# Minibinder mutants against a TIGR01841 family phasin

Target, a TIGR01841 family phasin: MADSAETVKKTVEQTAAKAKAQAAEFQAAGANAFREGIEKSVASLGELNAHSKKNLDAMVESATVAQKGAEALSQQALGFAKSAWEDGVAASKELSTARSVQEFFELQTNWAKKSMERYMSEMTRTNEIVTATVKDSLKPINERVTASVETFQAAR

Starting minibinder: RLKKILTAITVLDNAQFAVGILDEVVEAAKGSPRGPEIRREARELARTITREAEELIDEILHN

The two are predicted to dock like this:
């Protein structure tokens, strides 16, 4: 049977390519400032998600060496992934109700802020588990989280 | 129209993020006594998210 991750990647890649092609067509037809702002907001969300995944991957790998923490981190990561998806679905429904391009941009920006807050909270909990499990082998996980926050805050 | 396309991209990013975390859970769980069970749960959730994302994207773009 096909891998679940491979199926999601395939579907996501096909839809992204279709969406990007349609967005390019609308650039030629439509107003510039709000469209560009929305596209930048979406791109910023993608960059935040990729950066957050890198930081989470490093934390998970560190805790895997500490066998007694690996189960707790895995269960927390499962719960986080489920909650993040559920919140993403709710945000998508909210975005569908937008009556204007300006309202859409405001809703997406608010969701990006909420996502950053959820990520920071998750990193704090993960750091607590890693610290309690692998305190003698500790690496500065805080440096990765701080860099992510500074990158996000430096973006205007 | 444009907001529908951008909403679909948001769903795409959320699905990739969640599934990517689940892929890392599968790798991390290999060193755990409950590794096989955790890996199964992670893969099942990833499959569910994939199906739900595809359905949601179709719904958004269809209208």
């Amino acid at each position: 049977m096909a891998d679940s991750a491979e199926t999601v990647k395939k579907t996501v890649e096909q839809t992204a390519a279709k969406a990007k092609a349609q967005a390019a067509e609308f650039q030629a037809a439509g107003a510039n400032a709000f469209r560009e702002g929305i596209e930048k907001s979406v791109a910023s969300l993608g960059e935040l998600n990729a950066h957050s995944k890198k930081n989470l991957d490093a934390m998970v790998e560190s805790a895997t060496v500490a066998q007694k923490g690996a189960e707790a981190l895995s269960q927390q990561a499962l719960g986080f992934a489920k909650s993040a998806w559920e919140d993403g679905v709710a945000a998508s429904k909210e975005l569908s109700t937008a009556r204007s391009v300006q309202e859409f941009f405001e809703l997406q920006t608010n969701w990006a802020k909420k996502s950053m807050e959820r990520y920071m909270s998750e990193m704090t909990r993960t750091n607590e588990i890693v610290t309690a499990t692998v305190k003698d082998s500790l690496k500065p996980i805080n440096e990765r989280v701080t860099a992510s926050v500074e990158t996000f805050q430096a973006a205007r | 129209r444009l907001k529908k396309i951008l909403t679909a991209i948001t769903v795409l990013d959320n699905a990739q993020f969640a599934v990517g975390i689940l892929d890392e859970v599968v790798e991390a769980a290999k060193g755990s006594p409950r590794g096989p069970e955790i890996r199964r749960e992670a893969r099942e959730l990833a499959r569910t998210i994939t199906r739900e994302a595809e359905e949601l994207i179709d719904e958004i773009l269809h209208n």

All structures and binding effects were computed predictions, not measurements.

## 1. Glu24Gln

The first mutation considered, Glu24Gln in the binder's first helix, tended to leave predicted binding alone. Glu24 had rested against target Asp57, with the like charge of target Glu61 also nearby. Gln24 made no steady contact in a shifted pose. Removing the apparent repulsion brought no clear benefit, and the starting design remained the parent.

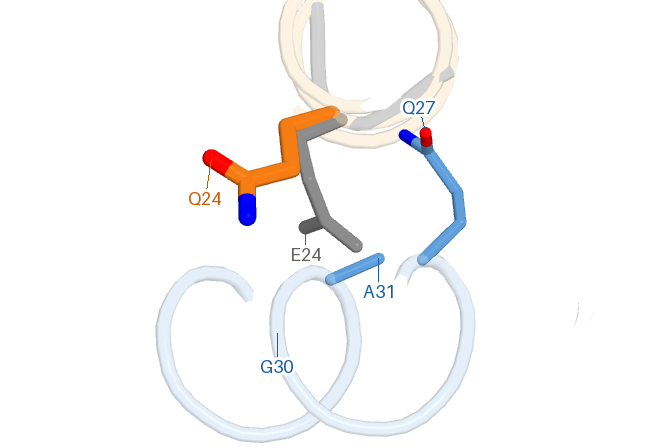
Glu24Gln near target Gln27, Gly30 and Ala31, with the old binder laid onto the new pose, the old side chain gray, the new one orange and target residues blue. The close-ups each come from a single predicted structure, whose polar contacts are dashed; the text counts only contacts that most of the models share.

## 2. Leu22Arg

Leu22Arg seemed to diminish predicted affinity. In the parent, this first-helix leucine lay against target Leu78 and Ala81, whereas the mutant could not be placed confidently on the target. A long, charged side chain probably suited that nonpolar patch poorly. Leu22 was kept.

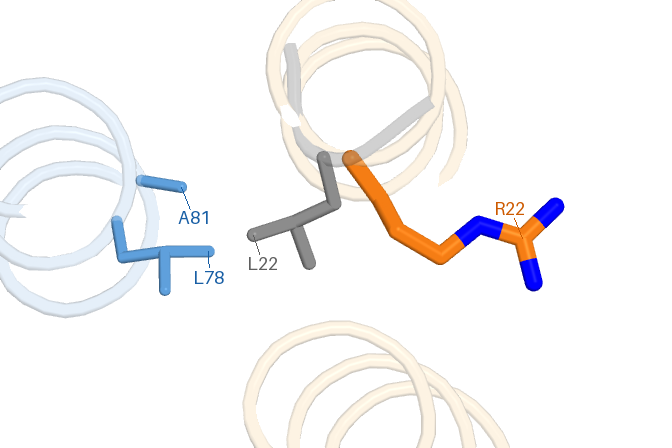
Leu22Arg beside target Leu78 and Ala81.

## 3. Ala29Gly

When it came to Ala29Gly, modelled binding stayed where it was. Ala29, near the end of the first helix, had only grazed target Ser74, and glycine made no lasting contact. The lost methyl group apparently contributed little. The parent was unchanged.

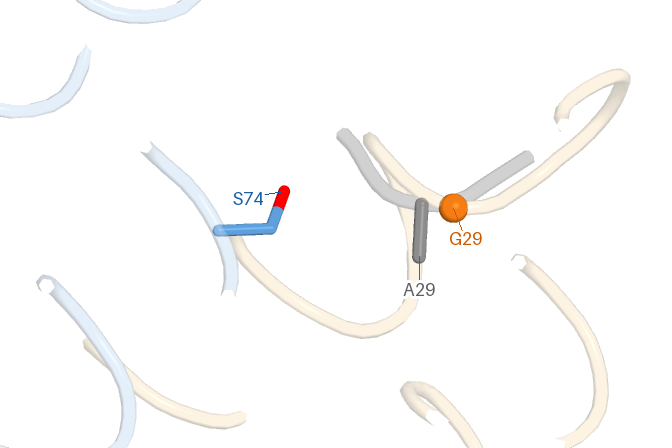
Ala29Gly near target Ser74.

## 4. Leu6Ile

With Leu6Ile swapped in, the mutant was predicted to bind much like the parent. Leu6, early in the first helix, touched target Ile38 and Phe104. Isoleucine kept both and added target Val42. Either hydrophobic isomer seemed to serve, and the mutation was not carried forward.

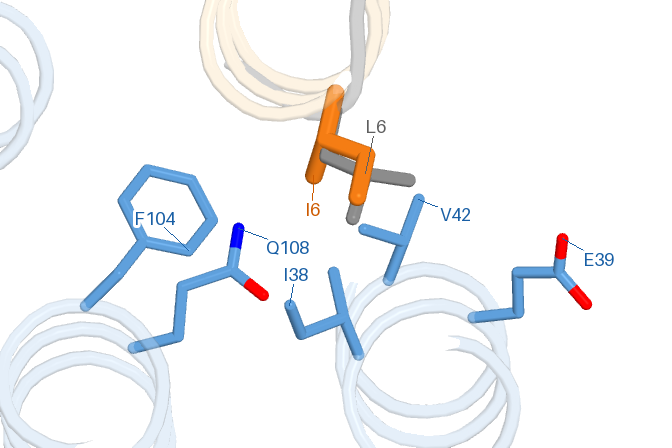
Leu6Ile among target Ile38, Glu39, Val42, Phe104 and Gln108.

## 5. Asn14Thr

Next came Asn14Thr, which tended to leave computed binding unchanged. Asn14, midway along the first helix, met target Trp85 and Trp111. In a shifted pose, threonine met target Trp85 and Gly88, while binder Thr10 picked up target Trp111. The contacts appeared to be redistributed more than improved, and Asn14 stayed.

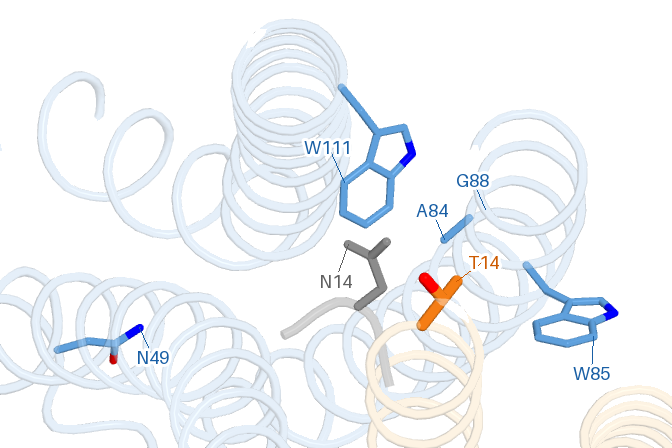
Asn14Thr with target Asn49, Ala84, Trp85, Gly88 and Trp111.

## 6. Ala53Ser

Ala53Ser appeared to leave predicted affinity intact. Alanine and serine both sat against target Trp85 from the binder's second helix, suggesting that the edge of this aromatic contact tolerated a small polar group. The parent was retained.

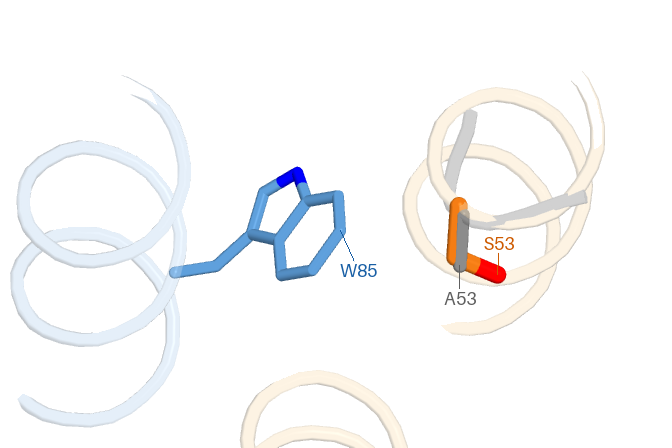
Ala53Ser beside target Trp85.

## 7. Glu54Asn

As for Glu54Asn, predicted binding held steady. Neither residue made a consistent target contact from this second-helix position, which probably explained why removing the charge mattered so little. The mutation was set aside.

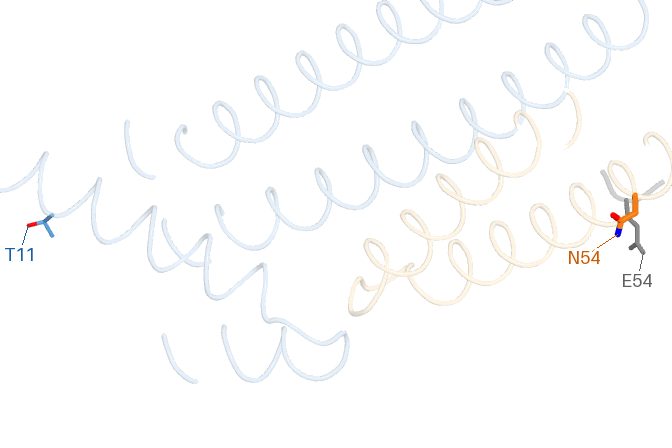
Glu54Asn shown with target Thr11.

## 8. Asn14Trp

Swapping in Asn14Trp gave a binder expected to match the parent. The large indole kept asparagine's contact with target Trp85, gave up Trp111, and reached target Leu45, Ala84, Asp87, Gly88 and Ser115.

Elsewhere, binder Leu2 gained target Phe34, binder Lys3 traded target Phe104 for further contact at Ser96 and Ala98, and binder Leu56 lost target Val89. Gains and losses may have cancelled despite the wider local footprint. Asn14 was kept.

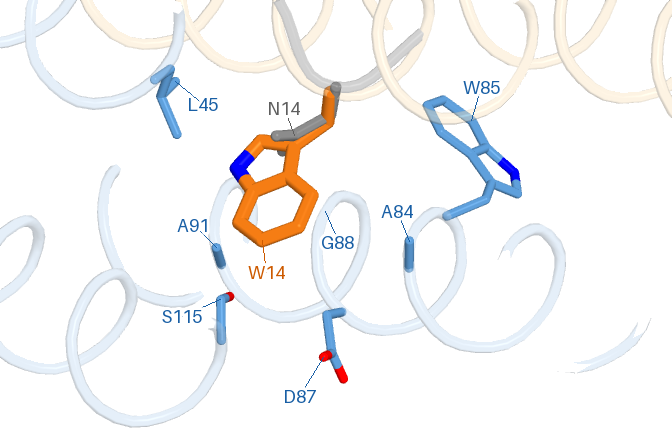
Asn14Trp among target Leu45, Ala84, Trp85, Asp87, Gly88, Ala91 and Ser115.

## 9. Leu22Phe

Leu22Phe, considered next, tended to worsen predicted binding. Leucine had fitted against target Leu78 and Ala81, but no reliable pose emerged with phenylalanine. Since an aromatic ring and a charged arginine both fared poorly, the site probably depended on leucine's size and shape as well as its hydrophobicity. The parent stood.

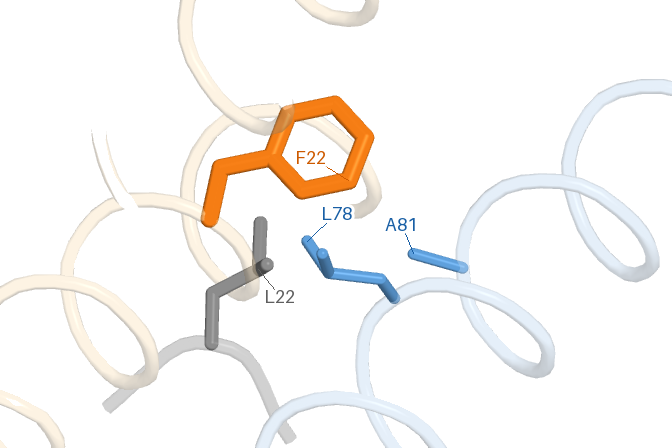
Leu22Phe beside target Leu78 and Ala81.

## 10. Phe17Glu

Phe17Glu seemed to lower computed affinity. From the first helix, Phe17 had lain against target Asn49, Ser52, Lys53 and Phe80. The mutant's placement was uncertain, so its contacts offered no explanation. One plausible cost was stripping water from a carboxylate next to target Phe80. The mutation was dropped.

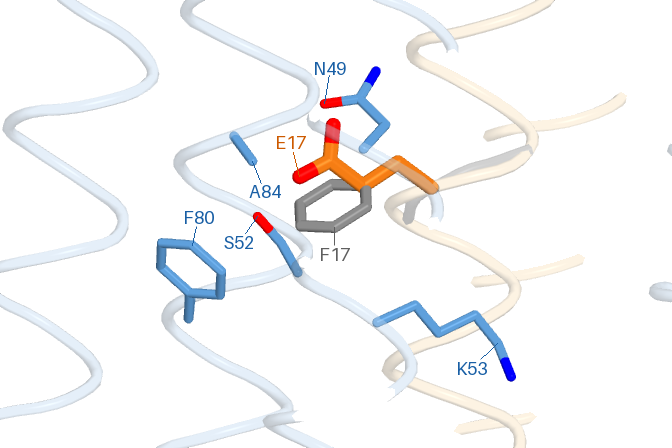
Phe17Glu laid onto the parent's pose, with target Asn49, Ser52, Lys53, Phe80 and Ala84.

## 11. Thr10Phe

When it came to Thr10Phe, predicted binding got better. Thr10, in the first helix, had only brushed target Val42, Gln108 and Trp111. The pose shifted, and phenylalanine settled against target Gly88, Ala91, Ser92, Leu95 and Trp111. The small residues there likely left room for a ring, with the leucine and tryptophan supplying hydrophobic walls.

Binder Lys3 also gained a hydrogen bond to the backbone of target Ser96, and binder Asn14 reached target Gly88. This mutant became the parent.

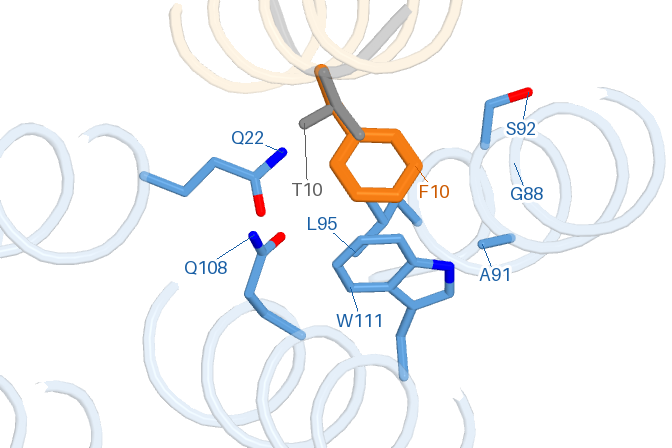
Thr10Phe with target Gly88, Ala91, Ser92, Leu95, Gln108 and Trp111, the old binder laid onto the new pose.

## 12. Ser32Leu

With Ser32Leu swapped in, the design ended up a stronger predicted binder. Ser32, in the loop between the helices, had hydrogen-bonded to target Glu71. Leucine instead leaned on target Ala70 and Glu71. As the pose shifted, binder Val25 gained target Ser74 and binder Ile38 gained target Gln75.

The added packing plausibly outweighed a hydrogen bond for which water could compete. Thr10Phe/Ser32Leu became the parent.

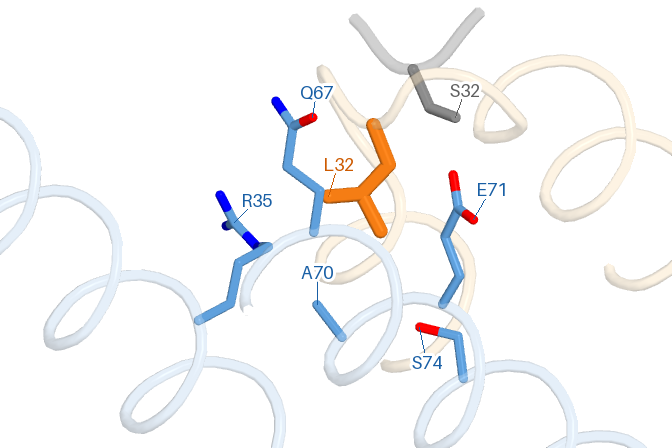
Ser32Leu with target Arg35, Gln67, Ala70, Glu71 and Ser74.

## 13. Ile21Pro

Then came Ile21Pro, which tended to leave modelled binding alone. Ile21 had touched target Ala77, Phe80 and Ala81 from the first helix, while proline held no steady contact. Binder Phe10, Val25 and Ile38 also lost some packing, although binder Leu32 gained target Gln67.

The contacts did not explain this tolerance, particularly as proline usually strains a helix. Ile21 was retained.

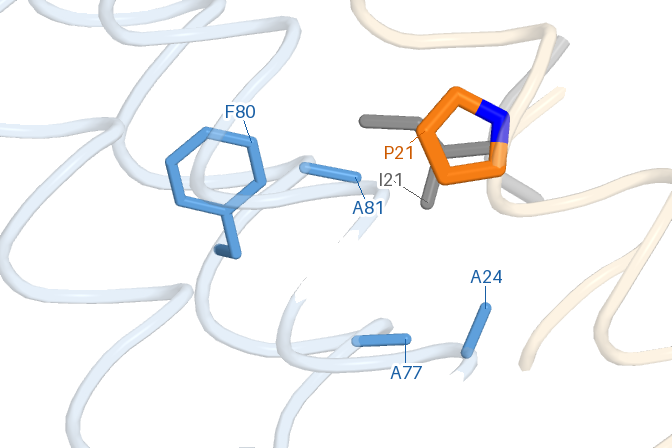
Ile21Pro near target Ala24, Ala77, Phe80 and Ala81.

## 14. Phe17Val

Phe17Val seemed to leave expected affinity intact. In this parent, Phe17 met target Lys20, Phe80 and Ala84. Valine held none of them, and binder Ala18 lost target Ala81. The ring thus looked dispensable, hinting that glutamate's earlier penalty came from its charge, though that test involved a different parent and pose. Phe17 stayed.

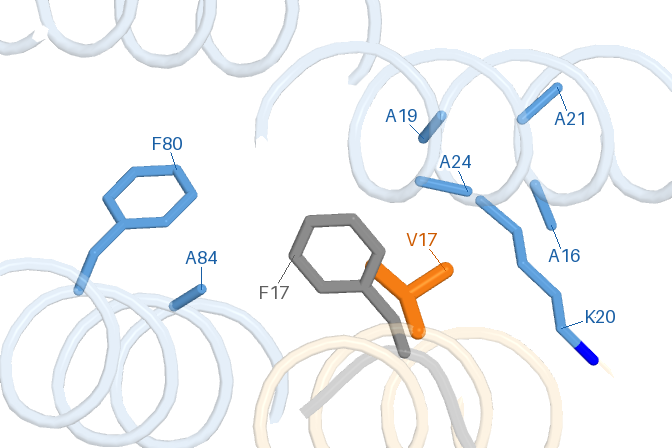
Phe17Val with target Ala16, Ala19, Lys20, Ala21, Ala24, Phe80 and Ala84.

## 15. Ala42Leu

As for Ala42Leu, computed binding got worse. Ala42, in the second helix, had scarcely reached target Leu78. Leucine made firmer contact with it, and binder Arg34 gained a salt bridge to target Glu71.

However, binder Leu22 lost target Leu78, binder Ile21 lost target Ala77, and binder Leu32 lost target Glu71. The extra bulk probably displaced more useful packing than it supplied. Ala42 was kept.

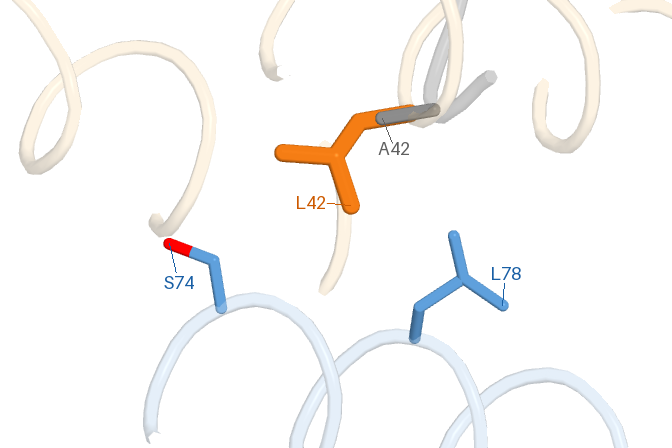
Ala42Leu beside target Ser74 and Leu78.

## 16. Ala28Phe

Swapping in Ala28Phe produced a binder predicted to be stronger. Binder Ala28, late in the first helix, had only skimmed target Ser74. Phenylalanine reached target Ala31, Phe34, Ala70 and Leu73, apparently filling a hydrophobic patch between two helical stretches.

Binder Gln16 gained target Lys20 and binder Phe17 gained target Ala23, while binder Ile38 lost target Gln75. Thr10Phe/Ala28Phe/Ser32Leu became the parent.

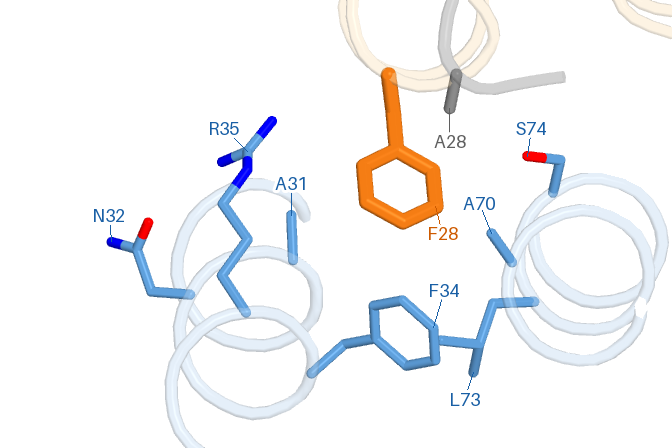
Ala28Phe among target Ala31, Asn32, Phe34, Arg35, Ala70, Leu73 and Ser74.

## 17. Ala15Leu

Considered on this parent, Ala15Leu tended to leave predicted binding unchanged. Both alanine and leucine touched target Trp85 from the first helix, but in the mutant binder Glu52 no longer lay against that ring. The larger side chain seemed merely to compete for an already covered surface, and it was not adopted.

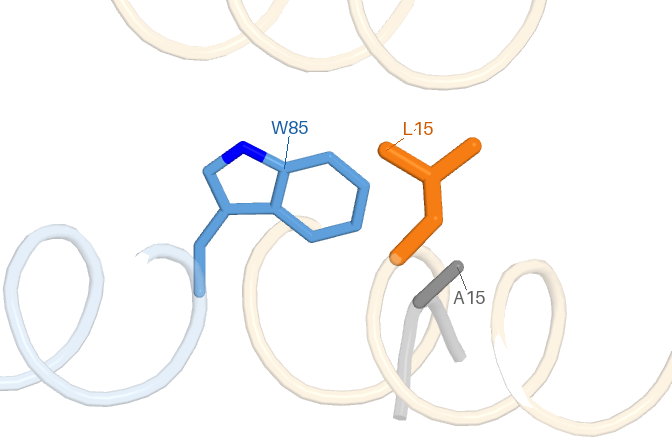
Ala15Leu beside target Trp85.

## 18. Phe17Val

Phe17Val, now on the parent carrying Phe28, appeared to preserve modelled affinity. Phe17 had contacted target Ala23, Phe80 and Ala84, whereas valine only grazed target Ala19, Lys20 and Ala23. Binder Ala18 again lost target Ala81. A smaller nonpolar residue evidently sufficed here too, but offered no advantage, so the parent was kept.

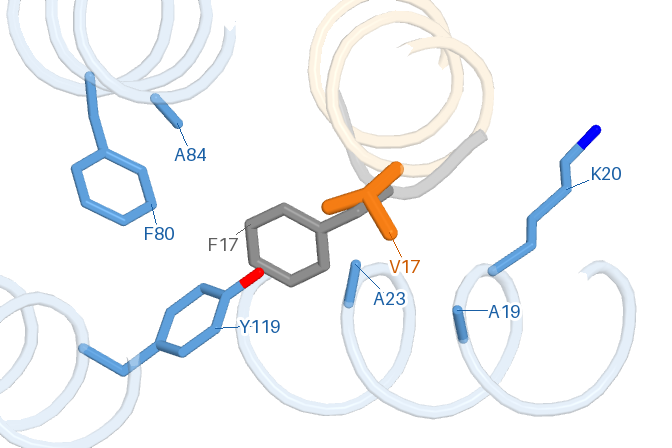
Phe17Val with target Ala19, Lys20, Ala23, Phe80, Ala84 and Tyr119.

## The best design and what the predictions favored

The best design was Thr10Phe/Ala28Phe/Ser32Leu, predicted to bind far better than the start and with a confidently modelled interface.

Its sequence: RLKKILTAIFVLDNAQFAVGILDEVVEFAKGLPRGPEIRREARELARTITREAEELIDEILHN

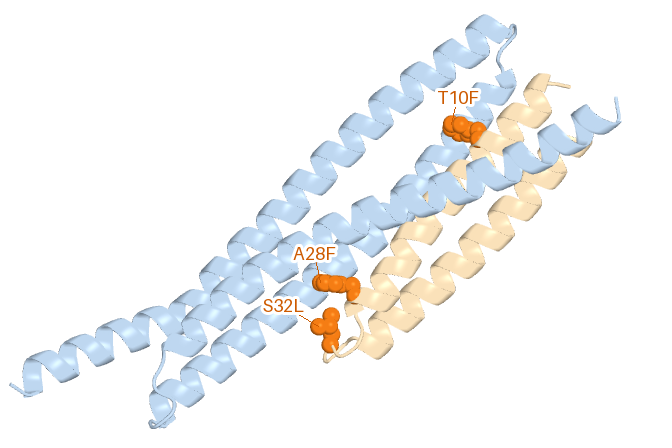
The whole final complex, with the target pale blue, the binder pale orange and the side chains that differ from the start as orange spheres.

The predictions favored a largely hydrophobic face running along the binder's first helix and into the loop. The gains came from phenylalanine at 10, against target Gly88, Ala91, Leu95 and Trp111; phenylalanine at 28, against target Ala31, Phe34, Ala70 and Leu73; and leucine at 32, against target Ala70 and Glu71. Each replaced a small side chain beside apparently underused target surface, though no other replacements were tried at those sites.

Between them, binder position 22 favored leucine against target Leu78 and Ala81, and position 42 favored alanine over leucine. Position 17 accepted either phenylalanine or valine. Binder Val11, Asn14, Ala15, Ile49, Glu52 and Ala53 surrounded target Trp85, where larger residues at 14 or 15 added no predicted benefit. The mutations tried at binder positions 6, 21, 24, 29, 53 and 54 made little difference.

The predictions argued against arginine or phenylalanine at 22, a negative charge at 17, and extra bulk at 42. Overall, they favored nonpolar side chains that reached open hydrophobic patches on the target while leaving the central packing in place.